Nanobody variants against the immunity protein Imm1

This site on the immunity protein Imm1 poses an awkward chemical problem. It is mostly helical and mixes alanines, which offer little to grip, with larger hydrophobic side chains and with glutamates, which are costly to bury without a polar partner.

The target sequence: MSYDLAVWEGDHPVDDKDARRTFRVLCDRYVNTEVEHPPTERIAAYVAALLERWCDLTEDVDETSPWSTGPLIGEASGPFVYFPMQWSRAEEASAYAATLADSMGLVCFDPQQNRLRP

The starting nanobody: QWQLVESGGGLVQAGGSLRLSCTASGFTISDFFSAWYRQTAGNEREWVAFILTSGYTTYAKSVKGRFTISRDNAKNTVYLQMNSLKPEDTAVYYCATFGETSSGTFEIHWGQGTPVTVSS

Backbone model:
């Protein structure tokens, strides 16, 4: 079981309901599609910054990474990244990921809690 | 003050190779993660590759297997080795580094860009 976060570029949603609707639209456009969308400059930078804190799963010889997929950049598409982390590490990793998104002017939505983060 | 200067761009035939350089001054490039981006006219910048402070590298799907990003700490320089070039690789190539501001926000610091033209 993984803990997932969604992070995207765009106008900040007005509330959690708007964020959930936007999340569904972005999944349909960037995840549930055959069209390839390279990550935007800011989304790519966000992923790189996550990997600065904890290594990518593909480099995780000591099992210290909280990410449950690798390479993590593979989860990014256009202005959107939707990525899983290990359930046992999710409290710390999701808090860090949400704070980082905020510091970079990005929107972070938590589908498990159905709310914007931080 | 922080500066990034790209060089090594030019005109090359399809199937050829080029090596781009990005030299930092005013800071130690290995303290930050670095990336290459490219941009064609009328389009947003497209991510190409990044290299982390640890040396970990990854690549956009369109260039994986053909391009290699590397760093030479003694020269304070990041490289992009581009092999098996295609006309679709024609773009202005930018290096970037990523730093946190004093207010806690992330900034991307860009070079001026180096144009690459791949002719068939």
């Amino acid at each position: 079981m993984s803990y997932d976060l969604a992070v995207w570029e765009g106008d900040h949603p007005v509330d959690d309901k708007d964020a959930r609707r936007t999340f569904r639209v972005l999944c349909d456009r960037y995840v549930n599609t055959e069209v390839e969308h390279p990550p935007t400059e800011r989304i790519a930078a966000y992923v790189a910054a996550l990997l600065e804190r904890w290594c990518d799963l593909t480099e995780d010889v000591d099992e210290t990474s909280p990410w449950s997929t690798g390479p993590l950049i593979g989860e990014a598409s256009g202005p959107f990244v939707y990525f899983p982390m290990q359930w046992s590490r999710a409290e710390e990793a999701s808090a860090y990921a949400a704070t980082l998104a905020d510091s970079m002017g990005l929107v972070c939505f938590d589908p498990q809690q159905n709310r914007l983060r931080p | 003050q922080w500066q990034l200067v790209e060089s090594g761009g030019g005109l090359v035939q399809a199937g050829g190779s080029l090596r781009l350089s990005c030299t930092a001054s005013g800071f130690t490039i290995s303290d930050f993660f670095s990336a290459w981006y490219r941009q064609t006219a009328g389009n947003e910048r497209e991510w190409v590759a990044f290299i982390l402070t640890s040396g970990y590298t990854t690549y956009a799907k369109s260039v994986k297997g053909r391009f290699t990003i590397s760093r030479d700490n003694a020269k304070n320089t990041v490289y992009l080795q581009m092999n098996s070039l295609k006309p679709e690789d024609t773009a202005v190539y930018y290096c970037a580094t990523f730093g946190e501001t004093s207010s806690g926000t992330f900034e991307i610091h860009w070079g001026q860009g180096t144009p690459v033209t791949v002719s068939s």

Both chains are numbered sequentially, so nanobody positions do not follow an antibody scheme. However believable they look, the structures and binding effects below were all computed rather than measured. Each round was built on and compared with the reference, meaning the best design up to that point, initially the starting nanobody.

1. When binder tyrosine 56 was changed to proline, the prediction was much looser binding. In the reference, this CDR2 tyrosine hydrogen-bonded to target Asp56 and lay against both it and Glu59. The variant could not be placed reliably on the target. Proline lacks the hydroxyl and restricts the backbone, so it may have distorted the loop. Tyr56 stayed.

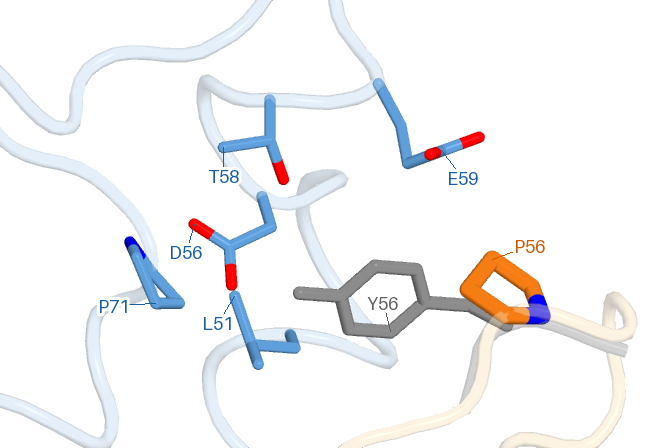
Binder tyrosine 56 to proline, overlaid on the reference pose, with the old side chain gray, the new one orange and target residues, including Asp56 and Glu59, blue. Throughout, dashed lines are the polar contacts of just the one model drawn; some don't hold up in repeat predictions, and the text doesn't count them.

2. The expected effect of mutating binder phenylalanine 33 to tyrosine was that binding got far weaker. Phe33, in CDR1, rested on target Ala45, Ala48, Ala49 and Glu52. Adding one hydroxyl left no trustworthy model of the complex, perhaps because the alanine patch offered it neither room nor a partner. The mutation was dropped.

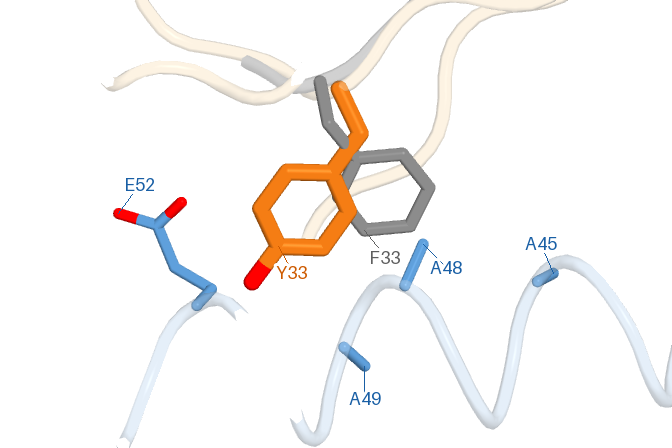
Binder phenylalanine 33 to tyrosine, beside target Ala45, Ala48, Ala49 and Glu52.

3. The predicted effect of binder phenylalanine 33 to isoleucine together with glutamate 100 to leucine was strongly positive. Ile33 gave up target Ala45 but kept Ala48, Ala49 and Glu52. In CDR3, Glu100 had made no lasting contact, whereas the new leucine grazed the target's Leu100 and Ser103. Binder Thr58 also gained target Ile73 and binder Phe98 gained Ala48, while binder Leu52 lost Glu52 and binder Phe106 lost Ala49. A closer fit over the alanines or the removal of a charge could have helped, but neither mutation was tested alone. Both entered the reference.

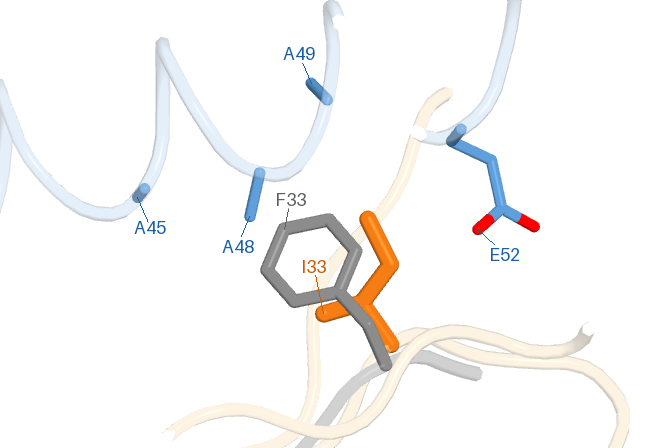
Binder phenylalanine 33 to isoleucine, beside target Ala45, Ala48, Ala49 and Glu52.

4. Introducing binder leucine 52 to isoleucine and tyrosine 56 to tryptophan gave looser predicted binding. Leu52, in CDR2, had covered target Ala48 and Leu51, but isoleucine leaned on Glu52 instead. Trp56 still touched target Glu59 but lost the packing and hydrogen bond with Asp56. Either change could have been responsible, and neither was kept.

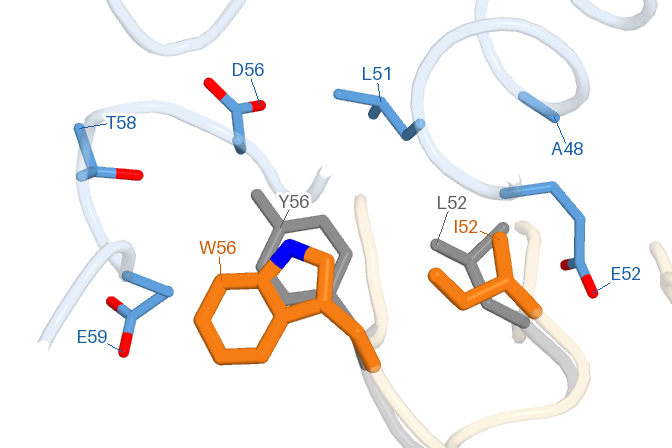
Binder leucine 52 to isoleucine and tyrosine 56 to tryptophan, near target Ala48, Leu51, Glu52, Asp56 and Glu59.

5. Mutating binder leucine 52 to asparagine was expected to make binding much weaker. Packing against target Ala48 and Leu51 gave way to glancing contact with Leu51 and Glu52. Asparagine is close to leucine in size but polar, probably a poor match for this hydrophobic spot. Binder Tyr56 picked up target Leu51 without making up the loss, so the reference stood.

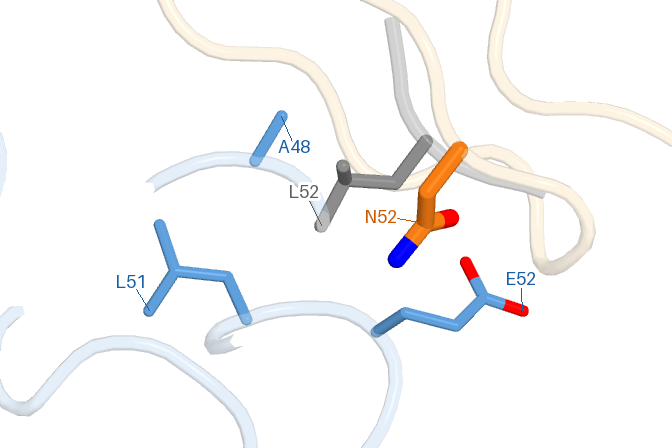
Binder leucine 52 to asparagine, with target Ala48, Leu51 and Glu52.

6. The computed effect of binder isoleucine 33 to leucine plus threonine 53 to alanine was strongly negative. Ile33 had sat on target Ala48, Ala49 and Glu52, while Thr53 in CDR2 held that glutamate through packing and both backbone and side-chain hydrogen bonds. No dependable binding geometry emerged for the variant. Alanine cannot make the side-chain bond, but its share of the damage was not isolated. Both mutations were discarded.

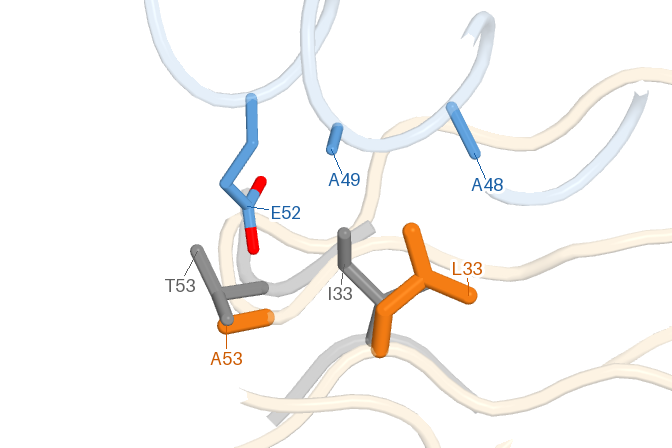
Binder isoleucine 33 to leucine and threonine 53 to alanine, with target Ala48, Ala49 and Glu52.

7. When binder tyrosine 56 was changed to serine, the prediction was much tighter binding. The tyrosine's packing and its hydrogen bond to target Asp56 were replaced by a hydrogen bond to target Glu59. A short side chain may have served this acidic edge better by supplying a hydroxyl without shielding the carboxylates from water. Ser56 was carried forward.

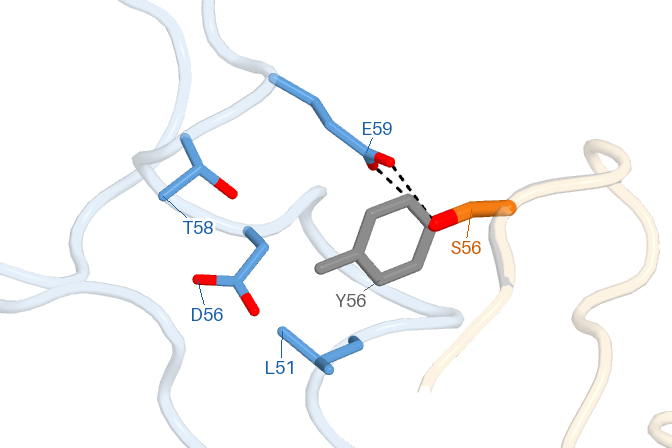
Binder tyrosine 56 to serine, near target Leu51, Asp56, Thr58 and Glu59.

8. The expected effect of binder isoleucine 33 to tyrosine with phenylalanine 50 to isoleucine was that binding got far weaker. Ile33 and the framework residue Phe50 had shared target Ala48, with Phe50 also reaching Leu51. The variant's placement was too uncertain to interpret. Tyrosine at 33 had already fared badly alone, though losing the ring at 50 may have contributed. The reference was unchanged.

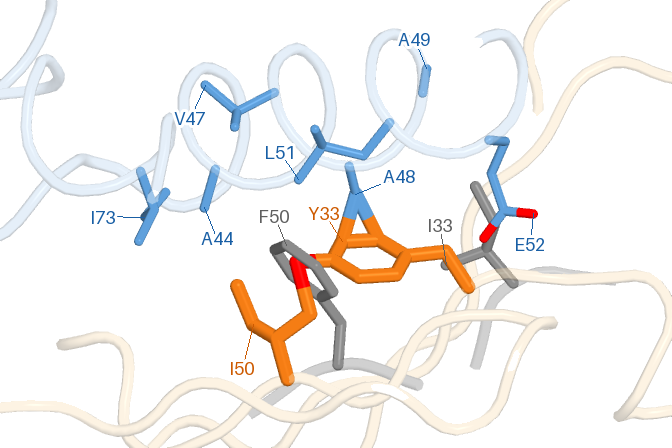
Binder isoleucine 33 to tyrosine and phenylalanine 50 to isoleucine, around target Ala48, Ala49, Leu51 and Glu52.

9. The modelled effect of binder phenylalanine 106 to leucine on binding was negative. This CDR3 ring had spanned target Leu100, Ser103 and Met104. Leucine kept Met104 and reached target Ala49, and the backbone of binder Gly104 gained a hydrogen bond to Ser103. These apparently did not replace the broad aromatic surface, so Phe106 stayed.

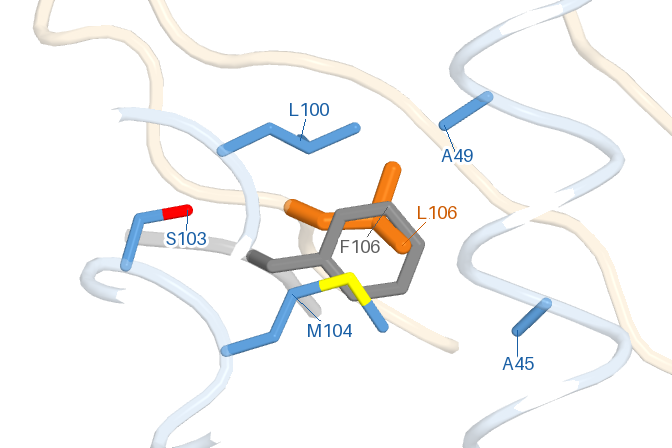
Binder phenylalanine 106 to leucine, among target Ala49, Leu100, Ser103 and Met104.

10. Introducing binder phenylalanine 50 to methionine gave much looser predicted binding. The ring had lain over target Ala48 and Leu51, and without it the nanobody found no convincing placement. Since methionine is also hydrophobic, the rigid, flat shape probably mattered. Phe50 was retained.

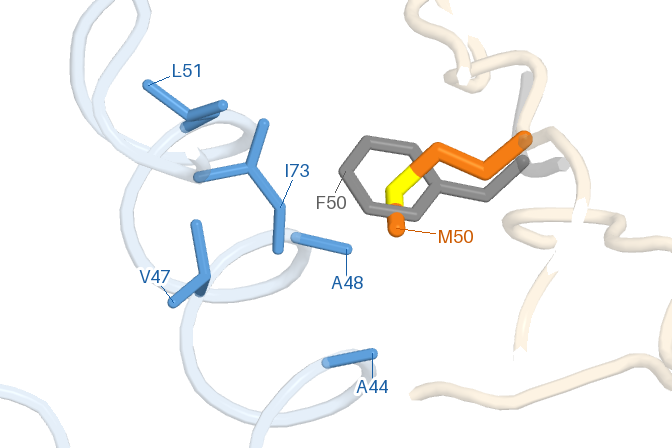
Binder phenylalanine 50 to methionine, near target Ala44, Val47, Ala48, Leu51 and Ile73.

11. Mutating binder isoleucine 108 to methionine was expected to make binding stronger. Ile108, in CDR3, had only brushed target Ala45, and methionine made no persistent contact, so its own contacts did not explain the gain. Binder Leu100 now packed against target Tyr96, which suggested an indirect adjustment of the loop. Met108 joined the reference.

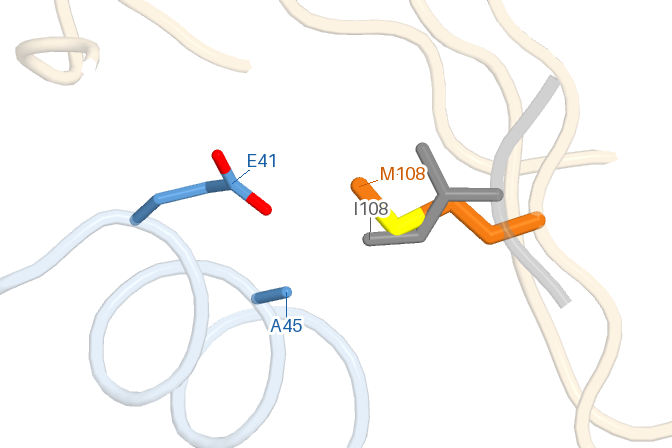
Binder isoleucine 108 to methionine, with target Glu41 and Ala45.

12. The predicted effect of binder isoleucine 33 to valine together with leucine 100 to tryptophan was strongly negative. The shorter valine kept target Glu52 but lost Ala48 and Ala49. Tryptophan traded packing against target Tyr96 for a hydrogen bond to it, and lay on target Leu100 and Ser103. Binder Arg45 gained target Glu41, binder Leu52 gained Glu52, and binder Phe106 exchanged Ser103 for Ala49. Uncovering the alanines was a plausible cause, but so was the bulky indole. Neither mutation was kept.

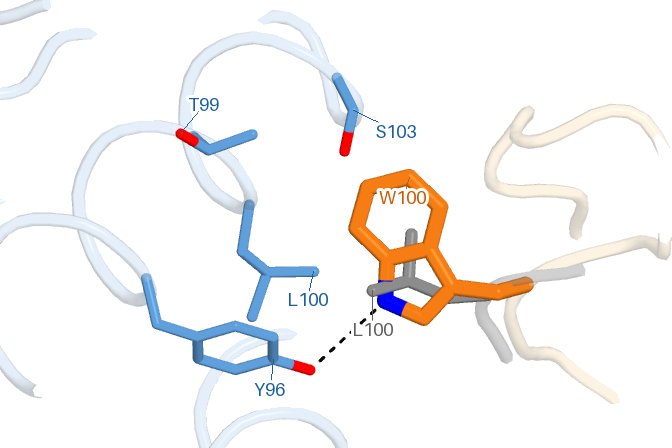
Binder leucine 100 to tryptophan, beside target Tyr96, Thr99, Leu100 and Ser103.

13. When binder isoleucine 33 alone was changed to leucine, the prediction was much looser binding. Leucine held target Ala48 and Glu52 but lost Ala49. Binder Leu52 gained target Glu52, while binder Leu100 came off Tyr96. Because the two side chains are isomers, this pointed to the position of the branch, and it meant round 6 could not simply be blamed on losing Thr53. Ile33 stayed.

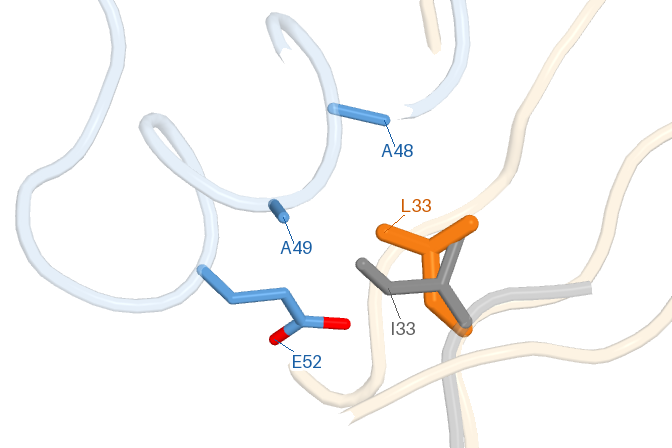
Binder isoleucine 33 to leucine, with target Ala48, Ala49 and Glu52.

14. The expected effect of binder isoleucine 33 to tryptophan plus threonine 58 to methionine was that binding got far weaker. Ile33 had covered the alanine patch, and Thr58 in CDR2 had touched target Ile73. Both replacements were larger and may have crowded the interface, but there was no reliable complex in which to check. Both were dropped.

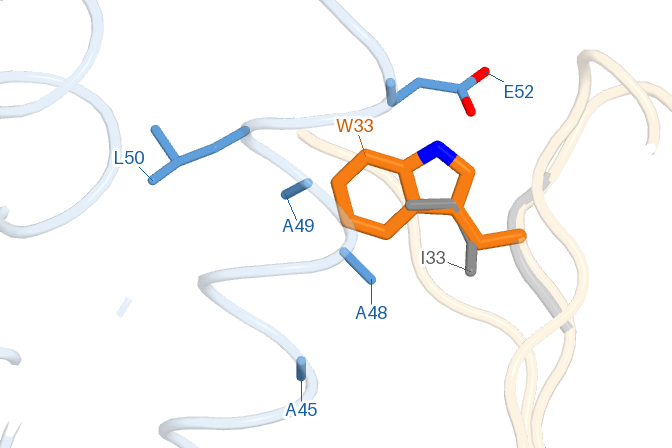
Binder isoleucine 33 to tryptophan, overlaid on the reference pose near target Ala45, Ala48, Ala49 and Glu52.

15. The computed effect of binder leucine 52 to serine on binding was strongly negative. Serine lost target Ala48 and Leu51 and only skimmed Glu52, while binder Leu100 lost target Tyr96. As with asparagine, a polar residue seemed unable to stand in for the hydrophobic packing. The reference stood.

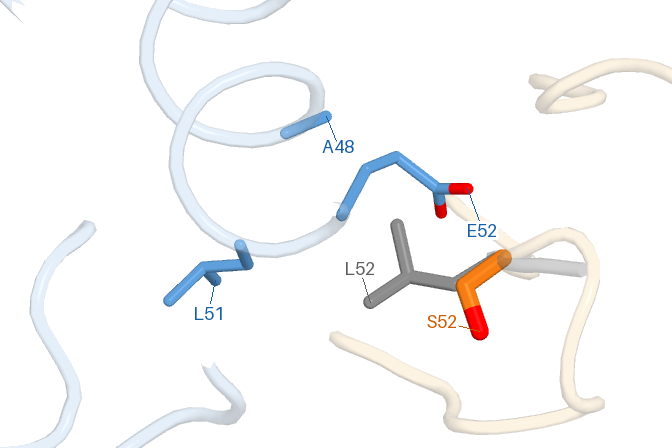
Binder leucine 52 to serine, with target Ala48, Leu51 and Glu52.

16. Introducing binder leucine 52 to tryptophan gave much looser predicted binding. Where leucine had fitted against target Ala48 and Leu51, tryptophan yielded no credible bound arrangement. The indole was probably too large for the space, and Leu52 was retained.

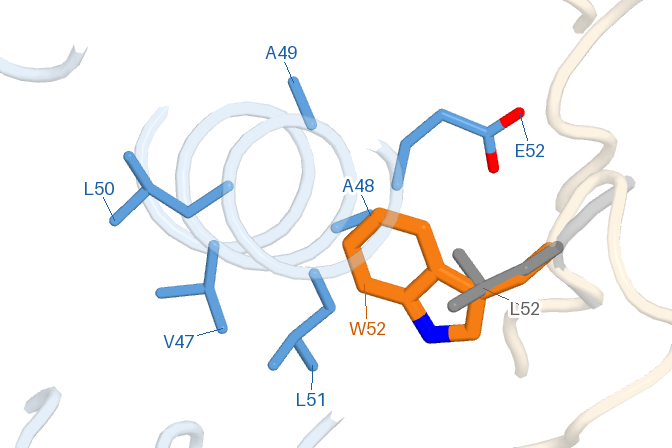
Binder leucine 52 to tryptophan, overlaid on the reference pose near target Ala48, Leu51 and Glu52.

The best design was the reference from round 11, carrying Ile33, Ser56, Leu100 and Met108. It ranked far above the start in predicted binding, and its interface was modelled with confidence.

Its sequence: QWQLVESGGGLVQAGGSLRLSCTASGFTISDFISAWYRQTAGNEREWVAFILTSGSTTYAKSVKGRFTISRDNAKNTVYLQMNSLKPEDTAVYYCATFGLTSSGTFEMHWGQGTPVTVSS

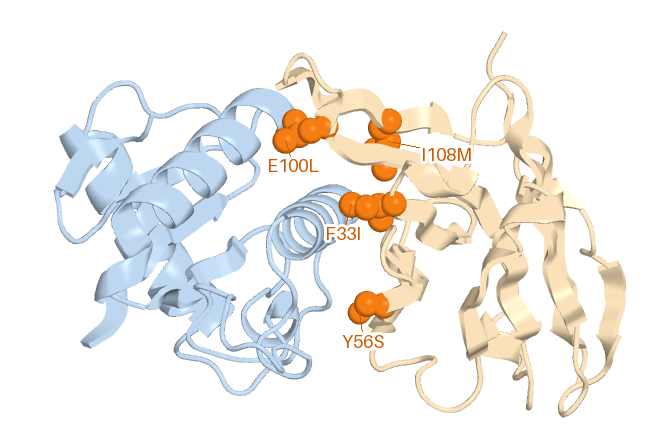
The whole final complex, with the target pale blue, the binder pale orange and the side chains that differ from the start as orange spheres.

Overall, the predictions favored closely fitted hydrophobic side chains over target Ala48, Ala49 and Leu51: isoleucine at binder position 33, phenylalanine at 50 and leucine at 52. At the acidic edge they favored a small hydrogen-bond donor, binder Ser56, facing target Glu59. In CDR3 they preferred phenylalanine to leucine at 106, against target Ser103 and Met104, and methionine to isoleucine at 108, apparently indirectly.

The favored design also paired binder Thr53 with target Glu52, and binder Leu100 with target Tyr96 and Leu100, though neither position was varied alone. Binder Tyr37, Trp47, Thr58, Phe98 and Trp110 supplied further contacts, and Lys61 formed a salt bridge with target Glu36, but the preferences at these positions remained open.

The predictions argued against aromatics or leucine at binder position 33, methionine at 50, polar or very bulky residues at 52, and proline at 56. Over this helix, shape appeared to count as much as hydrophobicity.